The target is a bacterial abasic site processing protein. A nanobody is modeled against a site that combines a helical patch of alanine and leucine, neighboring strands, and a loop with exposed backbone groups.

Target sequence: MCGRFVQLTPPAALAALFGVDPTLSPLPNVPPRYNAAPTQDLMVVRRNPETGRRHLDLLRWGLVPSFAKGPSGGASLINARSETVAEKPTFRAAWRVRRRCIVPADAFYEWKAVDKRRQPFVISRADGSPMSFAGLWDGWKDPGTGQWLRTFTILTCPATERLRPLHERMPVILPDTDISAWLEGEEGAALMRSYPGEALRLTPVSTDVNSVRNEGPNLVEPLAPDEAAAAAALLAPSAV

Starting nanobody: EVQLVESGGGLVQAGGSLRLSCVASGIDIGKNAMAWYRQPPGNERDWVATIIGDIIAYADSVKGRFTVSRDNAKNTLYLQMNSLEPEDTATYYCWDFKNFIWGQGTLVTVSS

Predicted complex (target, then binder):
Amino acid sequence: MCGRFVQLTPPAALAALFGVDPTLSPLPNVPPRYNAAPTQDLMVVRRNPETGRRHLDLLRWGLVPSFAKGPSGGASLINARSETVAEKPTFRAAWRVRRRCIVPADAFYEWKAVDKRRQPFVISRADGSPMSFAGLWDGWKDPGTGQWLRTFTILTCPATERLRPLHERMPVILPDTDISAWLEGEEGAALMRSYPGEALRLTPVSTDVNSVRNEGPNLVEPLAPDEAAAAAALLAPSAV
Amino acid sequence: EVQLVESGGGLVQAGGSLRLSCVASGIDIGKNAMAWYRQPPGNERDWVATIIGDIIAYADSVKGRFTVSRDNAKNTLYLQMNSLEPEDTATYYCWDFKNFIWGQGTLVTVSS
Repeated sequence: MCGRFVQLTPPAALAALFGVDPTLSPLPNVPPRYNAAPTQDLMVVRRNPETGRRHLDLLRWGLVPSFAKGPSGGASLINARSETVAEKPTFRAAWRVRRRCIVPADAFYEWKAVDKRRQPFVISRADGSPMSFAGLWDGWKDPGTGQWLRTFTILTCPATERLRPLHERMPVILPDTDISAWLEGEEGAALMRSYPGEALRLTPVSTDVNSVRNEGPNLVEPLAPDEAAAAAALLAPSAV
Repeated sequence: EVQLVESGGGLVQAGGSLRLSCVASGIDIGKNAMAWYRQPPGNERDWVATIIGDIIAYADSVKGRFTVSRDNAKNTLYLQMNSLEPEDTATYYCWDFKNFIWGQGTLVTVSS
């Protein structure tokens, strides 16, 4: 389950990267998130089909389907399996109307289980540029207040061999060349595939990130060299 | 040993120019996503500019006055600062998104 990530790149830089014109609508004014977690409001890129323009918007992580009776189920819908998203009742309505989005992420976390402990690793692109997670979004109108709640889920696929020691699943990470097709095209299913593991960097970090209440740049700081080597050895195949 | 070292700060009068350098050692910053930040006295660290591949973005307060560039042969990131104003007074830091490291900073003081 891809349940934690890093969103550090400033809104103006994301706007430049994704072709969002900040003179046409205000960008979100949000702090960097070193420990982005479910139920938080996070930046996503969406395309307005009426204007053709891209927007950088704040949406809540944890999809609440438009037909839901209330918002309470959303915290469990933080991921959608790419293999079944078009058919699952929870997601298929948003999928059919092409409510696709990009979730920009400078990195994400996964954990290696070690006895009763869990060793976190931060995973990022080799050049440090933001990853484009494929997302699906929906709008739910609160019948009591009339206010809209906009929420998203992150699409997942089978992990590449590089990541499999950490987890069997990974986020669908779109290559830069696929961003327009994802936001604008008719066919999204072919774009939901594993990202090359060799283009990713795995760095062991402090267990401080294990608590969702912790925040700050120390969460992505590499461990000291001897600690880092010991943690990295956990990913090596055993000989037997 | 991995570090980023900023230099080129100093005292300059309003309207003047400075060029800051961020030299990397122990790492190749090549095509890394990089940024400049600044910390005015008594304030939080503010974003100045980011370079990602060929894309460069600037904070509104510096757009048109500051220019980011890099020289991969020298493993160096630059910040050319023109038309400096007293509110540009800060310690300037470079940031490497790949390695999640800061430089130690260089102080720029702009007098009126």

Numbering is sequential along each chain and follows no antibody scheme. Initially, the binder's framework W47 and CDR2 residues T50, I52, I55 and A57 cover the helical region around target A12, A13, A16 and L17. Binder A33 in CDR1 makes a backbone hydrogen bond with target loop residue D127. In CDR3, K98 and N99 hydrogen-bond to target R201, while F100 rests against target L8, V122 and V220.

All structures and effects on binding are computed estimates, untested by experiment. Each round mutates the baseline, the best binder so far, and is compared with it.

What does K98W do in CDR3?

Prediction: It is severely damaging. The lysine hydrogen-bonds to the backbone of target A126 and lies against target R201, whereas the tryptophan variant cannot be placed reliably. A bulky, rigid ring may not fit beside this loop.

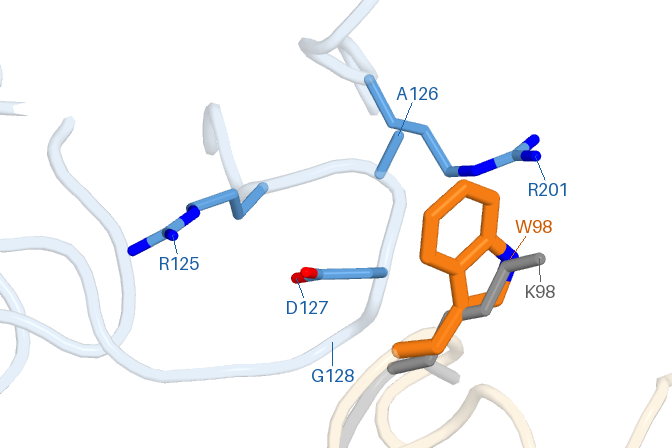
K98W near target A126 and R201, with the old side chain gray, the new one orange and target residues blue. Each close-up shows one of several predicted models, with close polar atoms joined by dashes; the description keeps to bonds found in a majority of the models.

How does N32D/K98A/F100R fare?

Prediction: It ranks far lower. No dependable complex emerges, so the cause is uncertain. Binder D32 could bring a negative charge near target D127, and binder R100 puts a charge where phenylalanine meets hydrophobic side chains. The part played by K98A cannot be separated here.

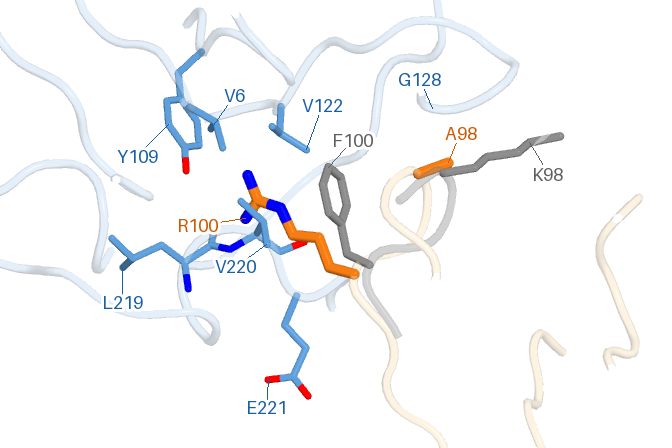
F100R and K98A overlaid on the earlier pose, near target V122, G128 and V220.

What follows from K31N/I52F/F97Y, one mutation in each CDR?

Prediction: The effect is negative. In the baseline, K31 grazes target D127, I52 sits against target L17, S129 and P130, and F97 covers target G128. Larger side chains might crowd the loop, but the variant's placement is too uncertain to tell.

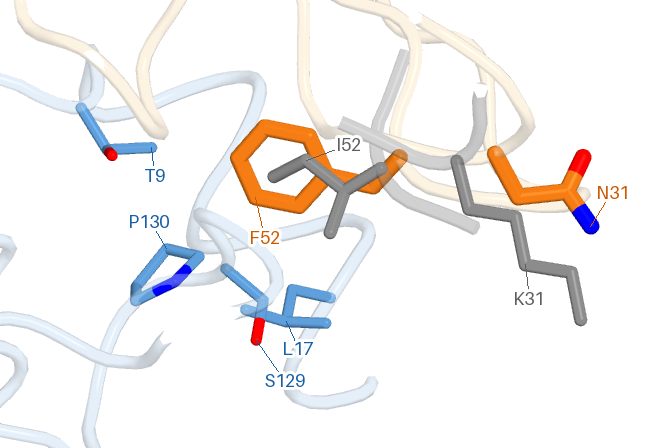
I52F and K31N, shown with target L17, S129 and P130.

Where does A33W/I52V/Y58W rank?

Prediction: Far below the baseline, with no reliable binding arrangement. Binder A33 lies close against target D127 and G128, probably leaving little room for tryptophan. I52V also shortens a contacting side chain, while binder Y58 has no consistent contact to lose.

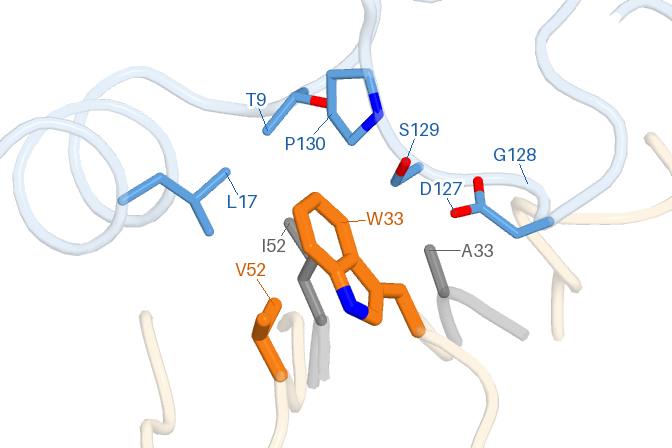
A33W and I52V beside target L17, D127, G128 and P130.

What is the effect of K31N/K98F/F100I?

Prediction: A much weaker binder is expected. The mutations put another ring beside target A126 and remove the one that meets target L8, V122 and V220. Either could matter, but there is no trustworthy model of the new contacts.

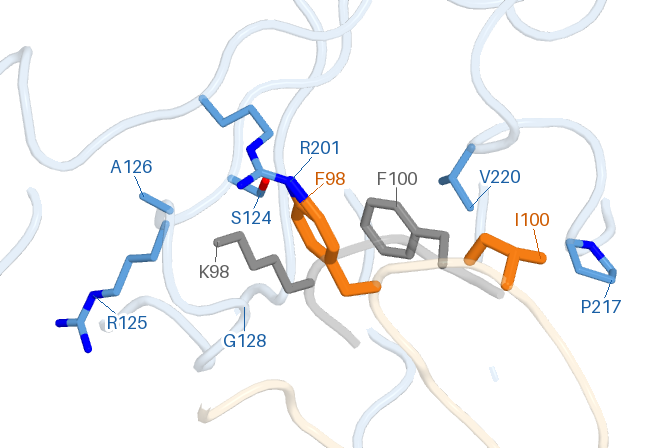
K98F and F100I near target A126, R201 and V220.

What happens with K98A alone?

Prediction: It ranks far higher and becomes the baseline. Alanine gives up the side-chain hydrogen bond to target A126, keeps the backbone bond to target R201 and touches target D127. Binder F100 also gains contact with target S124. A small residue may let CDR3 settle more comfortably, which suggests that the earlier triple containing K98A suffers from its other mutations.

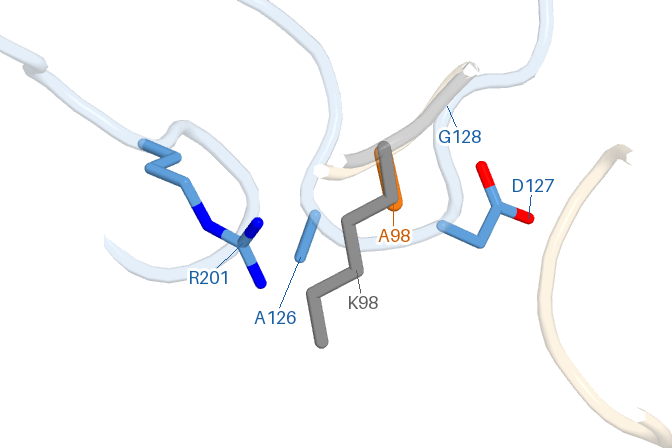
K98A beside target A126, D127 and R201.

How does A33G/I55L/N99Y compare?

Prediction: The effect is strongly negative, and the model finds no convincing placement. Glycine removes the binder's methyl group near target G128 and may loosen CDR1. Tyrosine replaces a hydrogen-bond partner of target R201, and leucine reshapes the side chain facing target A16. No single mutation can be blamed.

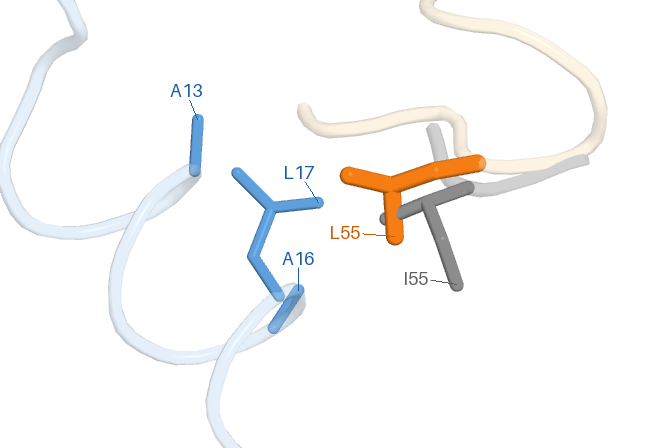
I55L near target A13, A16 and L17.

What does F97W do in CDR3?

Prediction: It ranks lower. Tryptophan keeps the contact with target G128 and extends to target L8, T9 and P10, but binder F100 loses touch with target V122 and S124. The larger ring seems to gain its contacts at the expense of a neighbor's fit.

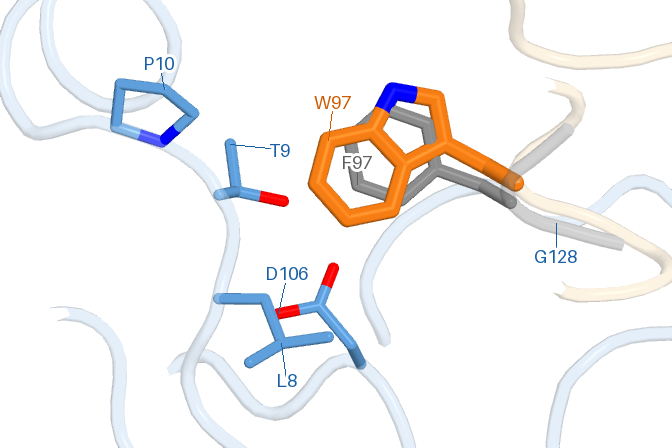
F97W among target L8, T9, P10 and G128.

What comes of A33L/Y58W/N99Q?

Prediction: The combination is highly damaging. Binder L33 meets target L8 and T9 and no longer bonds to target D127, Q99 only brushes target R201, and binder W58 finds no lasting partner. The nanobody shifts, bringing its framework Y37 to target Y34 and P217 while its W47 and T50 lose their contacts in the helical region. The new contacts apparently do not compensate.

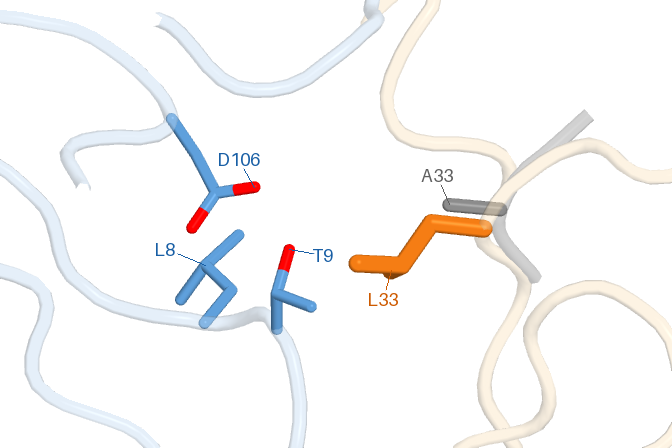
A33L near target L8, T9 and D106, with the old binder overlaid on the new pose.

How does N99H fare?

Prediction: It is advantageous and is carried forward. Histidine lies against target R201, replacing asparagine's hydrogen bond, while binder F100 loses contact with target L8. A compact ring can sit well against arginine, which may outweigh both losses.

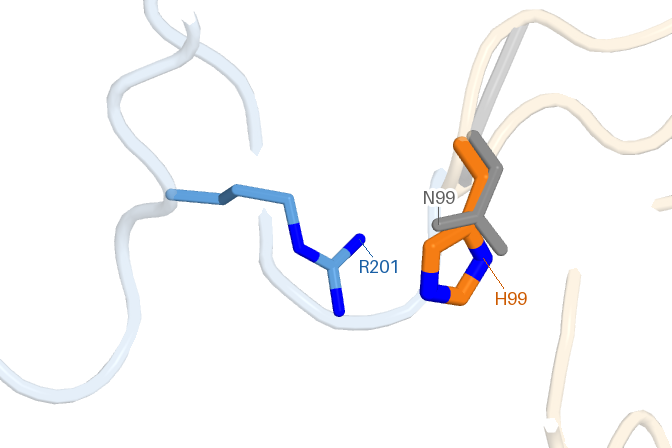
N99H beside target R201.

What does N32L/I55L/A57V change?

Prediction: A stronger binder is expected, and all three mutations join the baseline. Binder L32 makes fuller contact with target D127, although binder A98 loses its own. In CDR2, L55 reaches target L17 as well as A16, and V57 covers target A12 as well as A13. Better hydrophobic coverage of the helix is a plausible reason, but the credit belongs to the set.

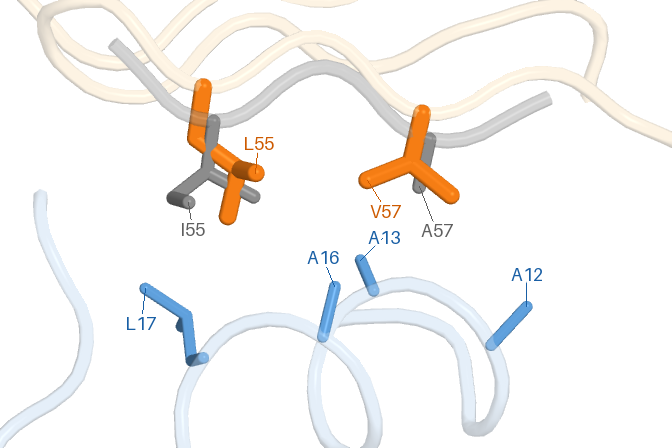
I55L and A57V against target A12, A13, A16 and L17.

Where does A98D rank?

Prediction: Far lower. Alanine's backbone bonds to target R201, but the aspartate variant has no well-defined position on the target. Despite the nearby arginine, a carboxylate may be poorly suited to the neighborhood of target D127 and the loop's backbone oxygens.

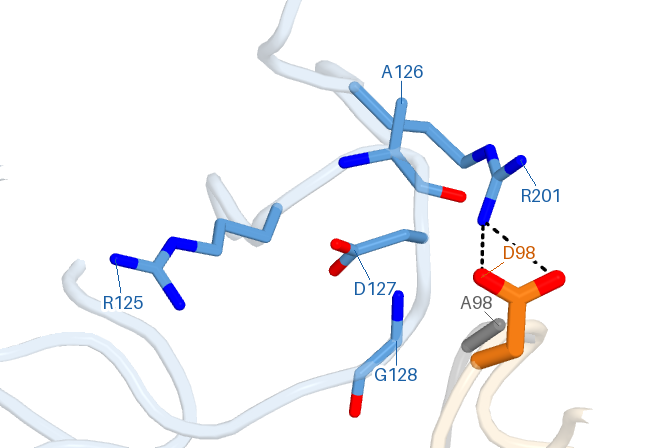
A98D near target A126, D127 and R201.

What happens with K31P/L55Q/F97W?

Prediction: Binding is expected to be much weaker. Binder Q55 trades hydrophobic contact with target A16 and L17 for a hydrogen bond to the A16 backbone. Binder W97 spreads onto target L8, T9, P10 and D106, and contacts along the helix rearrange, with binder T50 losing target A13. Proline, like the lysine, only skims target D127. The tryptophan and the polar helix contact could both contribute.

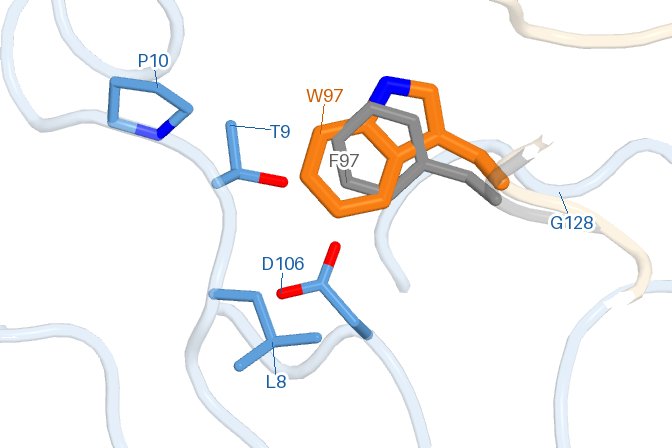
F97W with target L8, T9, P10, D106 and G128.

What is the effect of K31G/G53R/F97N?

Prediction: It is positive, and this variant becomes the baseline. Where glycine has no regular contact, binder R53 forms salt bridges with target D127 and D176 and a hydrogen bond to target S129, though it also approaches the like charge of target R125. Binder N97 replaces ring contact with hydrogen bonds to target D106 and the G128 backbone. Binder position 31 stays marginal. The new polar pairings probably explain the gain, but neither mutation is tried alone.

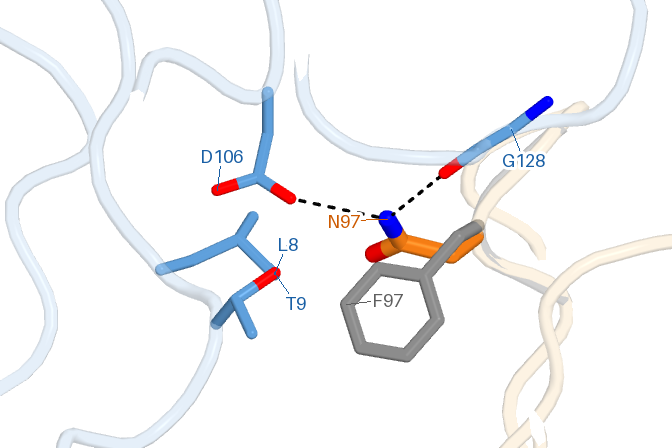
F97N beside target D106 and G128.

How does V57Y compare in CDR2?

Prediction: It ranks lower, so valine stays. Valine covers target A12, A13 and A16, whereas tyrosine leaves A12 and reaches target L17. Binder T50 and L55 lose their helix contacts, suggesting that the ring displaces its neighbors.

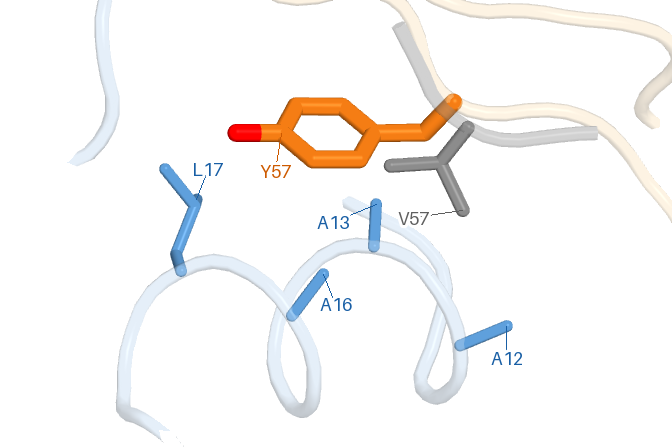
V57Y against target A12, A13, A16 and L17.

The best design overall carries K31G/N32L/G53R/I55L/A57V/F97N/K98A/N99H. It ranks far higher than the starting nanobody, and its interface is predicted with confidence.

Final sequence: EVQLVESGGGLVQAGGSLRLSCVASGIDIGGLAMAWYRQPPGNERDWVATIIRDLIVYADSVKGRFTVSRDNAKNTLYLQMNSLEPEDTATYYCWDNAHFIWGQGTLVTVSS

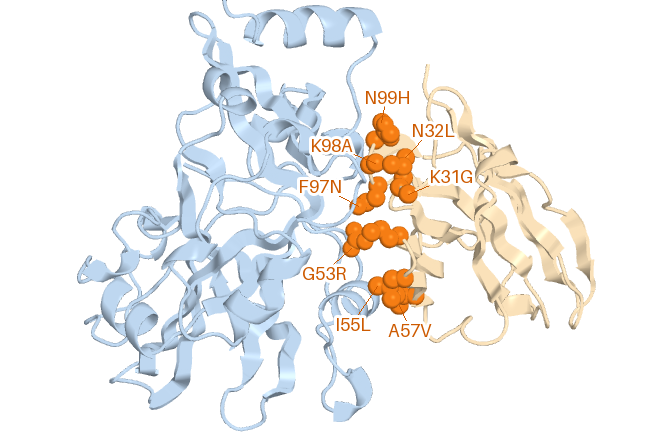
The whole final complex, with the target pale blue, the binder pale orange and side chains that differ from the start as orange spheres.

Against this target's helical region, the predictions favor binder W47 and T50 alongside medium-sized aliphatic residues, I52, L55 and V57. Around the target's D127 loop, they favor a small binder A33 with its backbone hydrogen bond, flanked by L32, and polar partners: binder R53 for target D127 and D176, and binder N97 for target D106 and G128. The support for binder L32, R53, L55, V57 and N97 comes mainly from combined mutations.

In the rest of CDR3, the preferred pattern is a small, uncharged A98 and a compact H99 ring beside target R201, with F100 against target A107, V122, S124 and V220. The predictions argue against bulk or negative charge at binder position 98, tryptophan at 97 and tyrosine at 57, and, less directly, against replacing binder A33 or F100. Across the site, they favor side chains that fit without disturbing the contacts their neighbors already make.